Student: Which surface of the target, an IrrE N-terminal-like domain-containing protein from Erysipelotrichaceae, does this nanobody cover?

The target is MGFEDFCRQNNICVTRCCLPKTTKGLCYLLEDTYYVLLNWNYSIEVNKQSLKHELIHILKNHFNTDISSEDDCEKEVDMIMPYADQYLQDYGINME

The starting nanobody is QVQLQESGGGSVQAGGSLRLSCVASGSNAVLIQDDWYRQAPGKQRELVAGINIIGKITYGDFVKGRFTISRDNAKNTVYLQMDSLKPEDTAVYYCAAREVKSPGRLKEYWGHGTQVTVSS

A model of the two together, with the target as the first chain:
């Protein structure tokens, strides 16, 4: 499954936009749509890393605060990031 | 902490226009949603208009094309242009904003409100 098909099937909207210099990217869930915002002031390579980071939050269901804390969620993503490409590929997501 | 301050309220005759402003200050927070709400005496607070960080706009059903929301990111200001005002638009108008603290965790901020009075 291609990246765009994955996003369509999962109600994920990825957009590059102007964000504060200290924010490389962010993600939020609103009205059943996941919004992934990438700071256009950063390189494509940084944007790709930010995108992988936010996608892992989505795949791990980190938007249900009844299940996990903010700190636990970030620790989990940090553990996965060194292997993010393989992790995403296992879900059928090809970022290349 | 983010602080929101409304301005531009006041009294106007039916058919007139007003422009409300909401200035955000006090933090480098990323605000992903900005809304205007209103509340008339004895009524529940209701959404007037909202705009998100990527520009998607929503209006309450009662607006019917009379109001326009916009945002000036350079000034950290959200506007509500109110045209063709009716006496039933009389209310306290509040701005609200949402900040993403982390995935799944949003923080809301509210202004103190500005009175809009529309006379016949």

Tutor: It covers strands bearing aromatic and aliphatic side chains, plus nearby loops and helices carrying histidines and glutamates. All structures and effects on binding here are computed rather than measured. Numbering is sequential along each chain, not by an antibody scheme.

Student: What does Gln33 to Phe in the binder's CDR1 do?

Tutor: It comes out far behind the start in the prediction. Gln33 has no steady target contact and the mutant cannot be placed reliably, so contacts do not explain the loss.

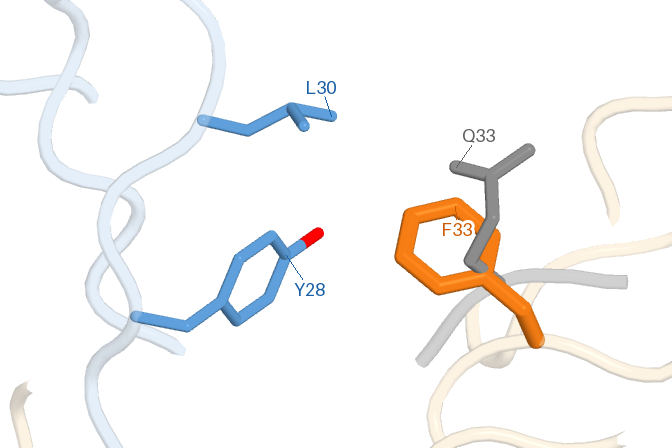
Gln33 to Phe is shown with target Tyr28 and Leu30, with the old side chain gray, the new one orange and target residues blue. Dashes in these pictures mark polar contacts in a single prediction; a bond that most other predictions lack is treated as absent in the text.

Student: And Val100 to Ile, in CDR3?

Tutor: That is computed to be unfavorable. Val100 rests against target Tyr28, whereas the mutant's binding position is uncertain. Both side chains are hydrophobic, so isoleucine's shape may be the problem.

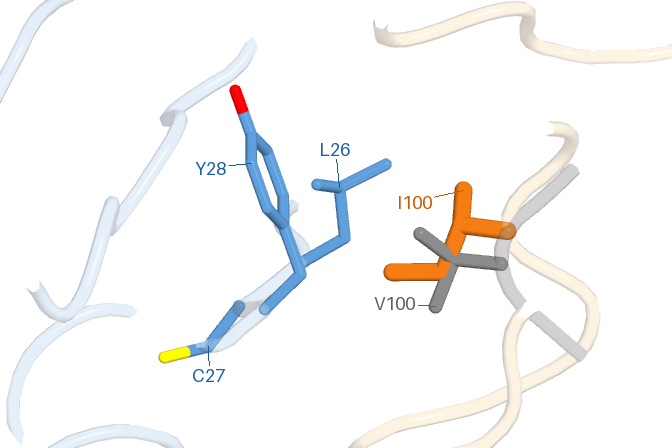
Val100 to Ile is shown with target Leu26, Cys27 and Tyr28.

Student: What about Asn28 to Asp in CDR1?

Tutor: The prediction is essentially unchanged. Neither side chain keeps contact with the target, which may be why the charge is tolerated. The start remains the working design.

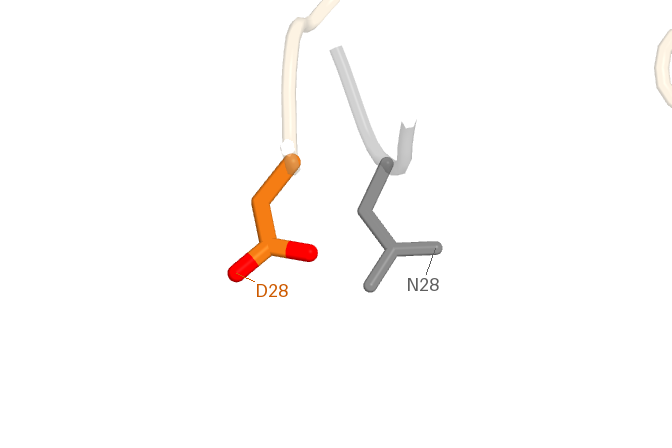
Asn28 to Asp has no target residue close enough to draw.

Student: Suppose Ile32 to Phe in CDR1 comes with Ser102 to Thr, Pro103 to Leu and Gly104 to Phe in CDR3.

Tutor: This mutant falls far behind in the prediction. Originally Ile32 meets target Tyr28, Ser102 meets target Glu70, and Pro103 lies against target His57 and Phe63, while Gly104 only grazes the surface. No dependable complex emerges afterward. Added bulk may interfere, but no single replacement can be blamed.

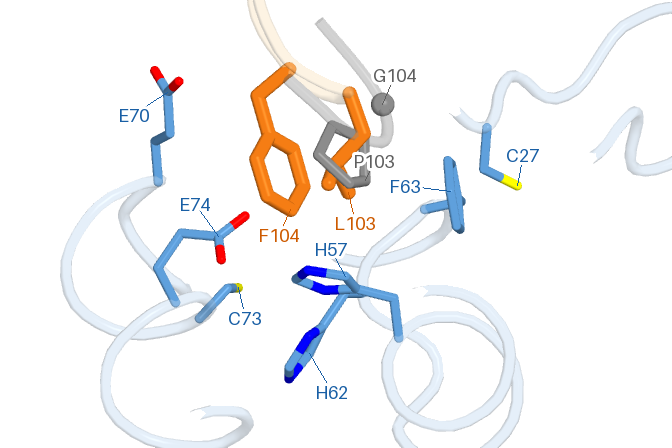
Pro103 to Leu and Gly104 to Phe are shown with target His57, His62, Phe63 and Glu70.

Student: How does Ile54 to Leu in CDR2 fare?

Tutor: It comes out ahead in the prediction and enters the working design. Isoleucine touches target Thr15, while leucine reaches target Cys17 and Leu37. Branching farther from the backbone probably suits this nonpolar patch on the strands.

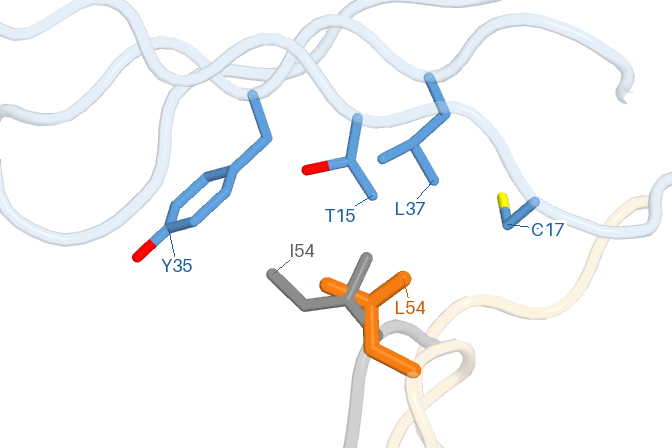
Ile54 to Leu is shown with target Thr15, Cys17, Tyr35 and Leu37.

Student: What of Val30 to Ile and Ile32 to Val in CDR1, with Gly104 to Arg and Leu106 to Ile in CDR3?

Tutor: The set is computed to be favorable, and all four carry forward. Where glycine only brushes target Phe63, Arg104 lies against target His57, His62 and Phe63, hydrogen-bonds to His57 and the His62 backbone, and forms a salt bridge with target Glu74. Positions 30 and 32 keep their partners, and position 106 settles onto target Tyr28. Arg98 gains target Leu30, while Pro103 loses target His57. Arginine's reach and positive charge plausibly suit this acidic region, though its contribution is not isolated.

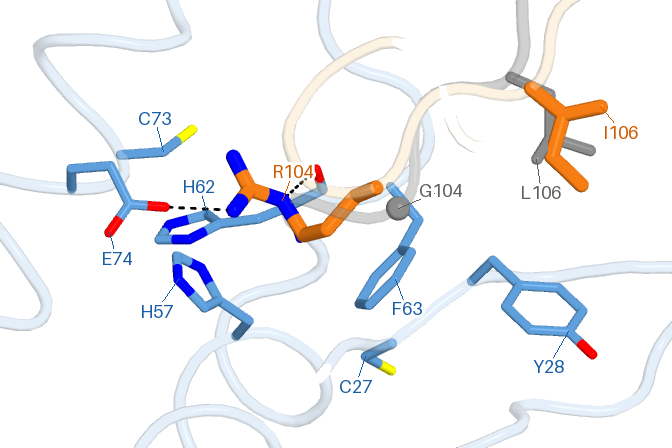
Gly104 to Arg and Leu106 to Ile are shown with target Tyr28, His57, His62, Phe63 and Glu74.

Student: And Ile30 to Val, Val32 to Tyr, Arg98 to Trp and Val100 to Pro?

Tutor: They are computed to be strongly unfavorable. In the working design these positions cover target Pro20, Thr23, Leu26, Tyr28 and Leu30, but the mutant has no trustworthy placement. Large rings could crowd the strands, or proline could distort CDR3.

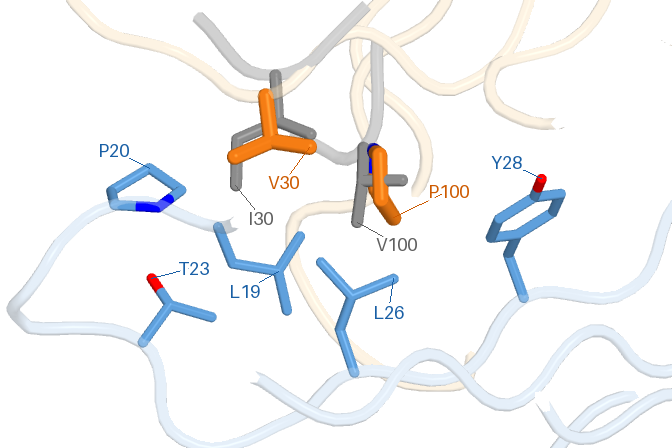
Ile30 to Val and Val100 to Pro are shown with target Pro20, Thr23, Leu26 and Tyr28.

Student: What does Ser102 to Phe do alone?

Tutor: It comes out level in the prediction and is not kept. Serine's hydrogen bond to target Glu70 goes, and phenylalanine finds no lasting partner. Arg104 pairs with that glutamate and Val100 gains target Leu26, perhaps compensating.

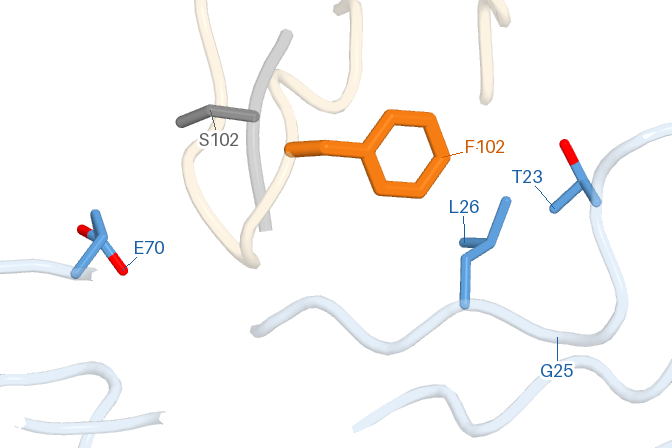
Ser102 to Phe is shown with target Thr23, Gly25, Leu26 and Glu70.

Student: How about Leu54 to Ser, Val100 to Asp, Ser102 to Thr and Arg105 to Gln?

Tutor: The prediction puts that mutant far behind, with its position unresolved. Leu54 and Val100 normally cover the target's strands, Ser102 bonds to target Glu70, and Arg105 forms a salt bridge there and a hydrogen bond to the target's Thr65 backbone. Losing hydrophobic surface and positive charge together is a likely cause.

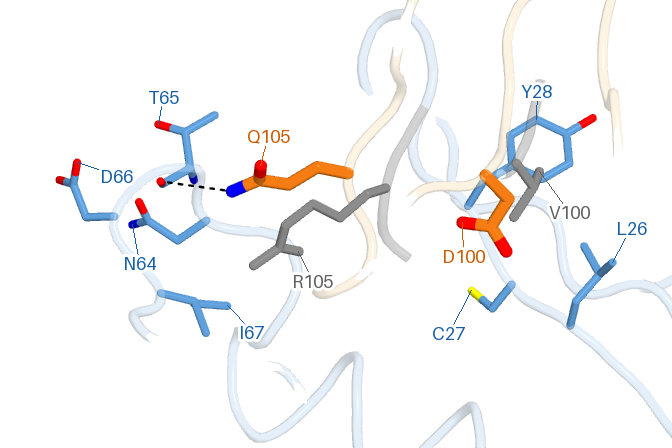
Arg105 to Gln and Val100 to Asp are shown with target Leu26, Tyr28 and Thr65.

Student: And Ile53 to Thr in CDR2?

Tutor: It comes out behind in the prediction. Isoleucine sits against target Leu37, while threonine only skims that residue and target Tyr28. The smaller, more polar side chain probably covers them less well.

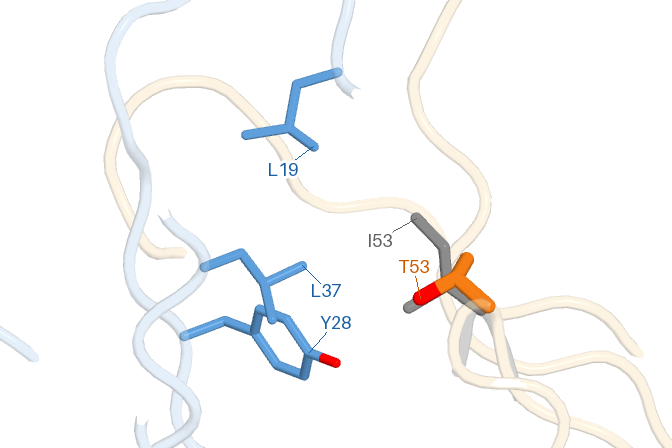
Ile53 to Thr is shown with target Leu19, Tyr28 and Leu37.

Student: What happens with Ile30 to Met, Leu54 to Phe, Arg98 to Tyr and Arg104 to Ser?

Tutor: The combination is computed to be highly unfavorable, and no clear binding arrangement appears. Serine cannot reproduce Arg104's salt bridge to target Glu74, but three other contact residues also change, so the cause stays open.

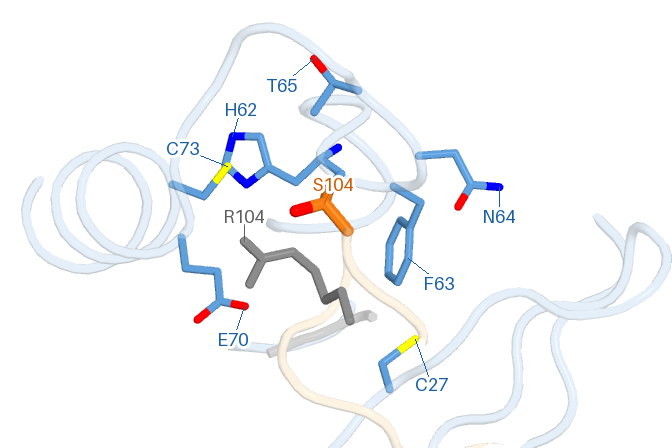
Arg104 to Ser is shown with target His62, Phe63, Thr65 and Glu70.

Student: What about Leu54 to Met?

Tutor: It is computed to be about neutral, so leucine stays. Methionine keeps target Thr15 and Leu37 and trades target Cys17 for Tyr35, suggesting that a flexible hydrophobic chain serves similarly.

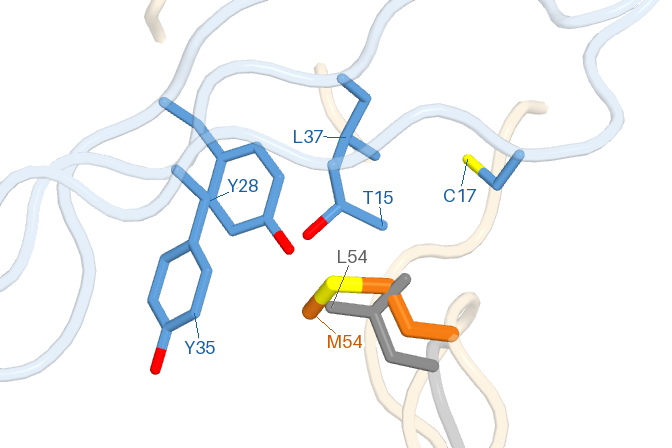
Leu54 to Met is shown with target Thr15, Cys17, Tyr35 and Leu37.

Student: And Ile53 to Lys?

Tutor: It roughly ties in the prediction and is not adopted. Lysine retains target Leu37 and hydrogen-bonds to the target's Cys18 backbone, although Leu54 loses its own contact with that leucine. Lysine's long carbon stem may supply the packing threonine lacks.

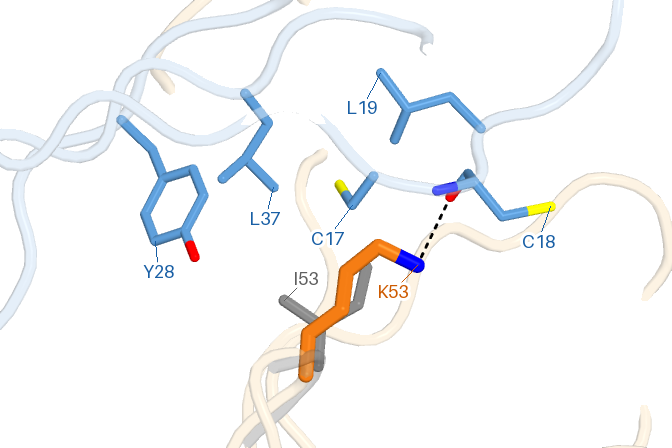
Ile53 to Lys is shown with target Cys17, Cys18 and Leu37.

Student: How does Val100 to Tyr fare?

Tutor: This replacement is computed to be favorable and joins the working design. Valine touches only target Tyr28, while tyrosine spans target Leu26 too, and Arg104 gains a salt bridge to target Glu70. A broad, flat ring seems to cover this strand in a way isoleucine cannot.

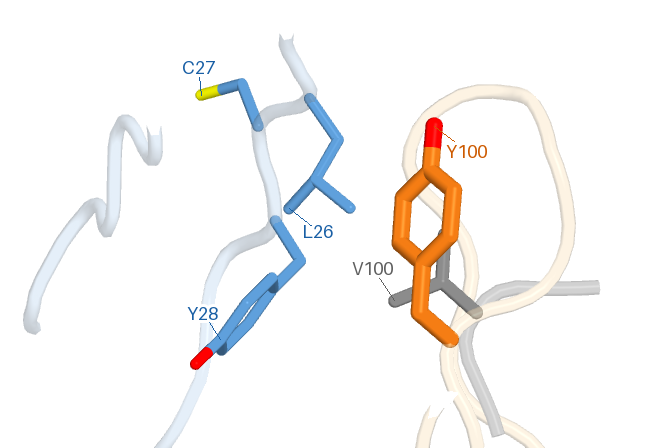
Val100 to Tyr is shown with target Leu26, Cys27 and Tyr28.

Student: Suppose Ile30 to Val, Asn52 to His, Arg98 to Tyr and Tyr100 to Phe come together.

Tutor: They come out far behind in the prediction. Phe100 keeps both partners, and His52 in CDR2 gains a hydrogen bond to target Tyr28 and closer contact with target Tyr35. However, position 30 loses target Leu26, Tyr98 scarcely reaches target Leu30, Ile53 leaves target Leu37, and Arg105 leaves target Thr65. The scattered losses apparently outweigh the gains.

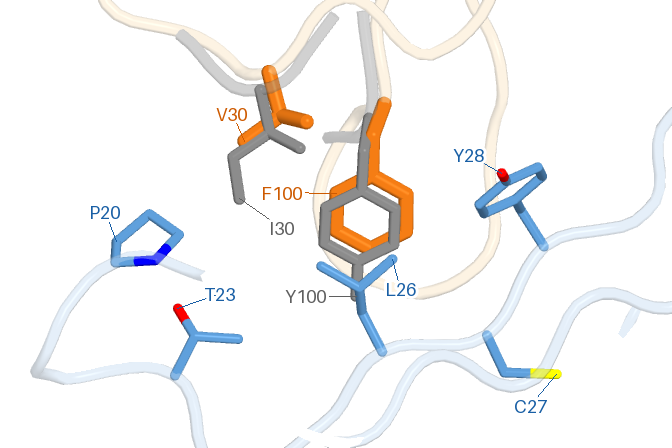
Tyr100 to Phe and Ile30 to Val are shown with target Pro20, Leu26 and Tyr28.

Student: And Lys101 to Ile in CDR3?

Tutor: It is computed to be strongly unfavorable. Neither residue holds a target contact, yet Pro103 and Arg104 lose target Glu70, and Arg104 no longer lies against target His57. Ser102 gains a hydrogen bond to that glutamate. An indirect change in loop shape may be responsible.

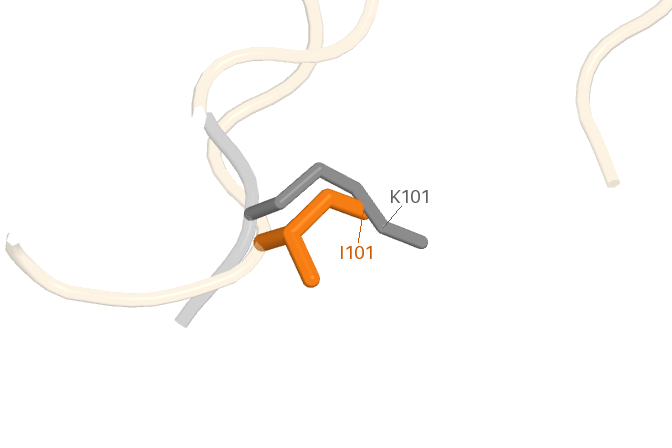
Lys101 to Ile has no target residue close enough to draw.

Student: Which design is best overall?

Tutor: The one with Val30 to Ile, Ile32 to Val, Ile54 to Leu, Val100 to Tyr, Gly104 to Arg and Leu106 to Ile. It comes out far ahead of the start in the prediction, with a confidently modelled interface.

Its sequence is QVQLQESGGGSVQAGGSLRLSCVASGSNAILVQDDWYRQAPGKQRELVAGINILGKITYGDFVKGRFTISRDNAKNTVYLQMDSLKPEDTAVYYCAAREYKSPRRIKEYWGHGTQVTVSS

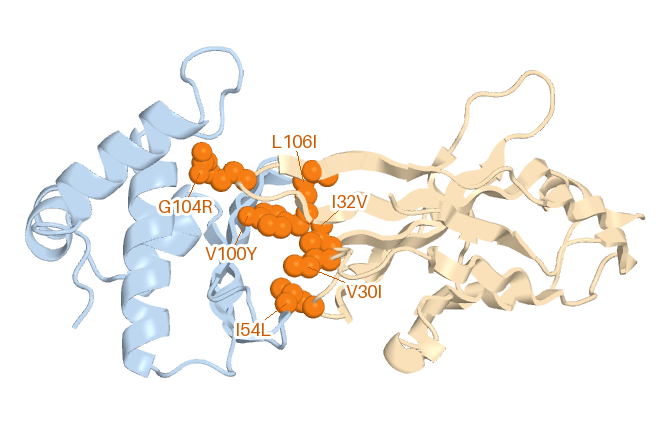
The final complex shows the target pale blue, the binder pale orange and side chains that differ from the start as orange spheres.

Student: So what does this target want from a binder?

Tutor: The predictions favor hydrophobic cover for its strands: Tyr100 over target Leu26 and Tyr28, supported by aliphatic residues at 30, 32 and 106, with Arg98 against target Leu30. Near target Leu37, they favor leucine or methionine at 54 and isoleucine or lysine at 53. At the acidic helix, the best design has Pro103 against target Glu70 and long, positive side chains, with Arg104 reaching target Glu70 and Glu74, and Arg105 reaching the former. The predictions discourage threonine at 53, isoleucine at 100, phenylalanine at 33 and isoleucine at 101, even though Gln33 and Lys101 make no steady target contact.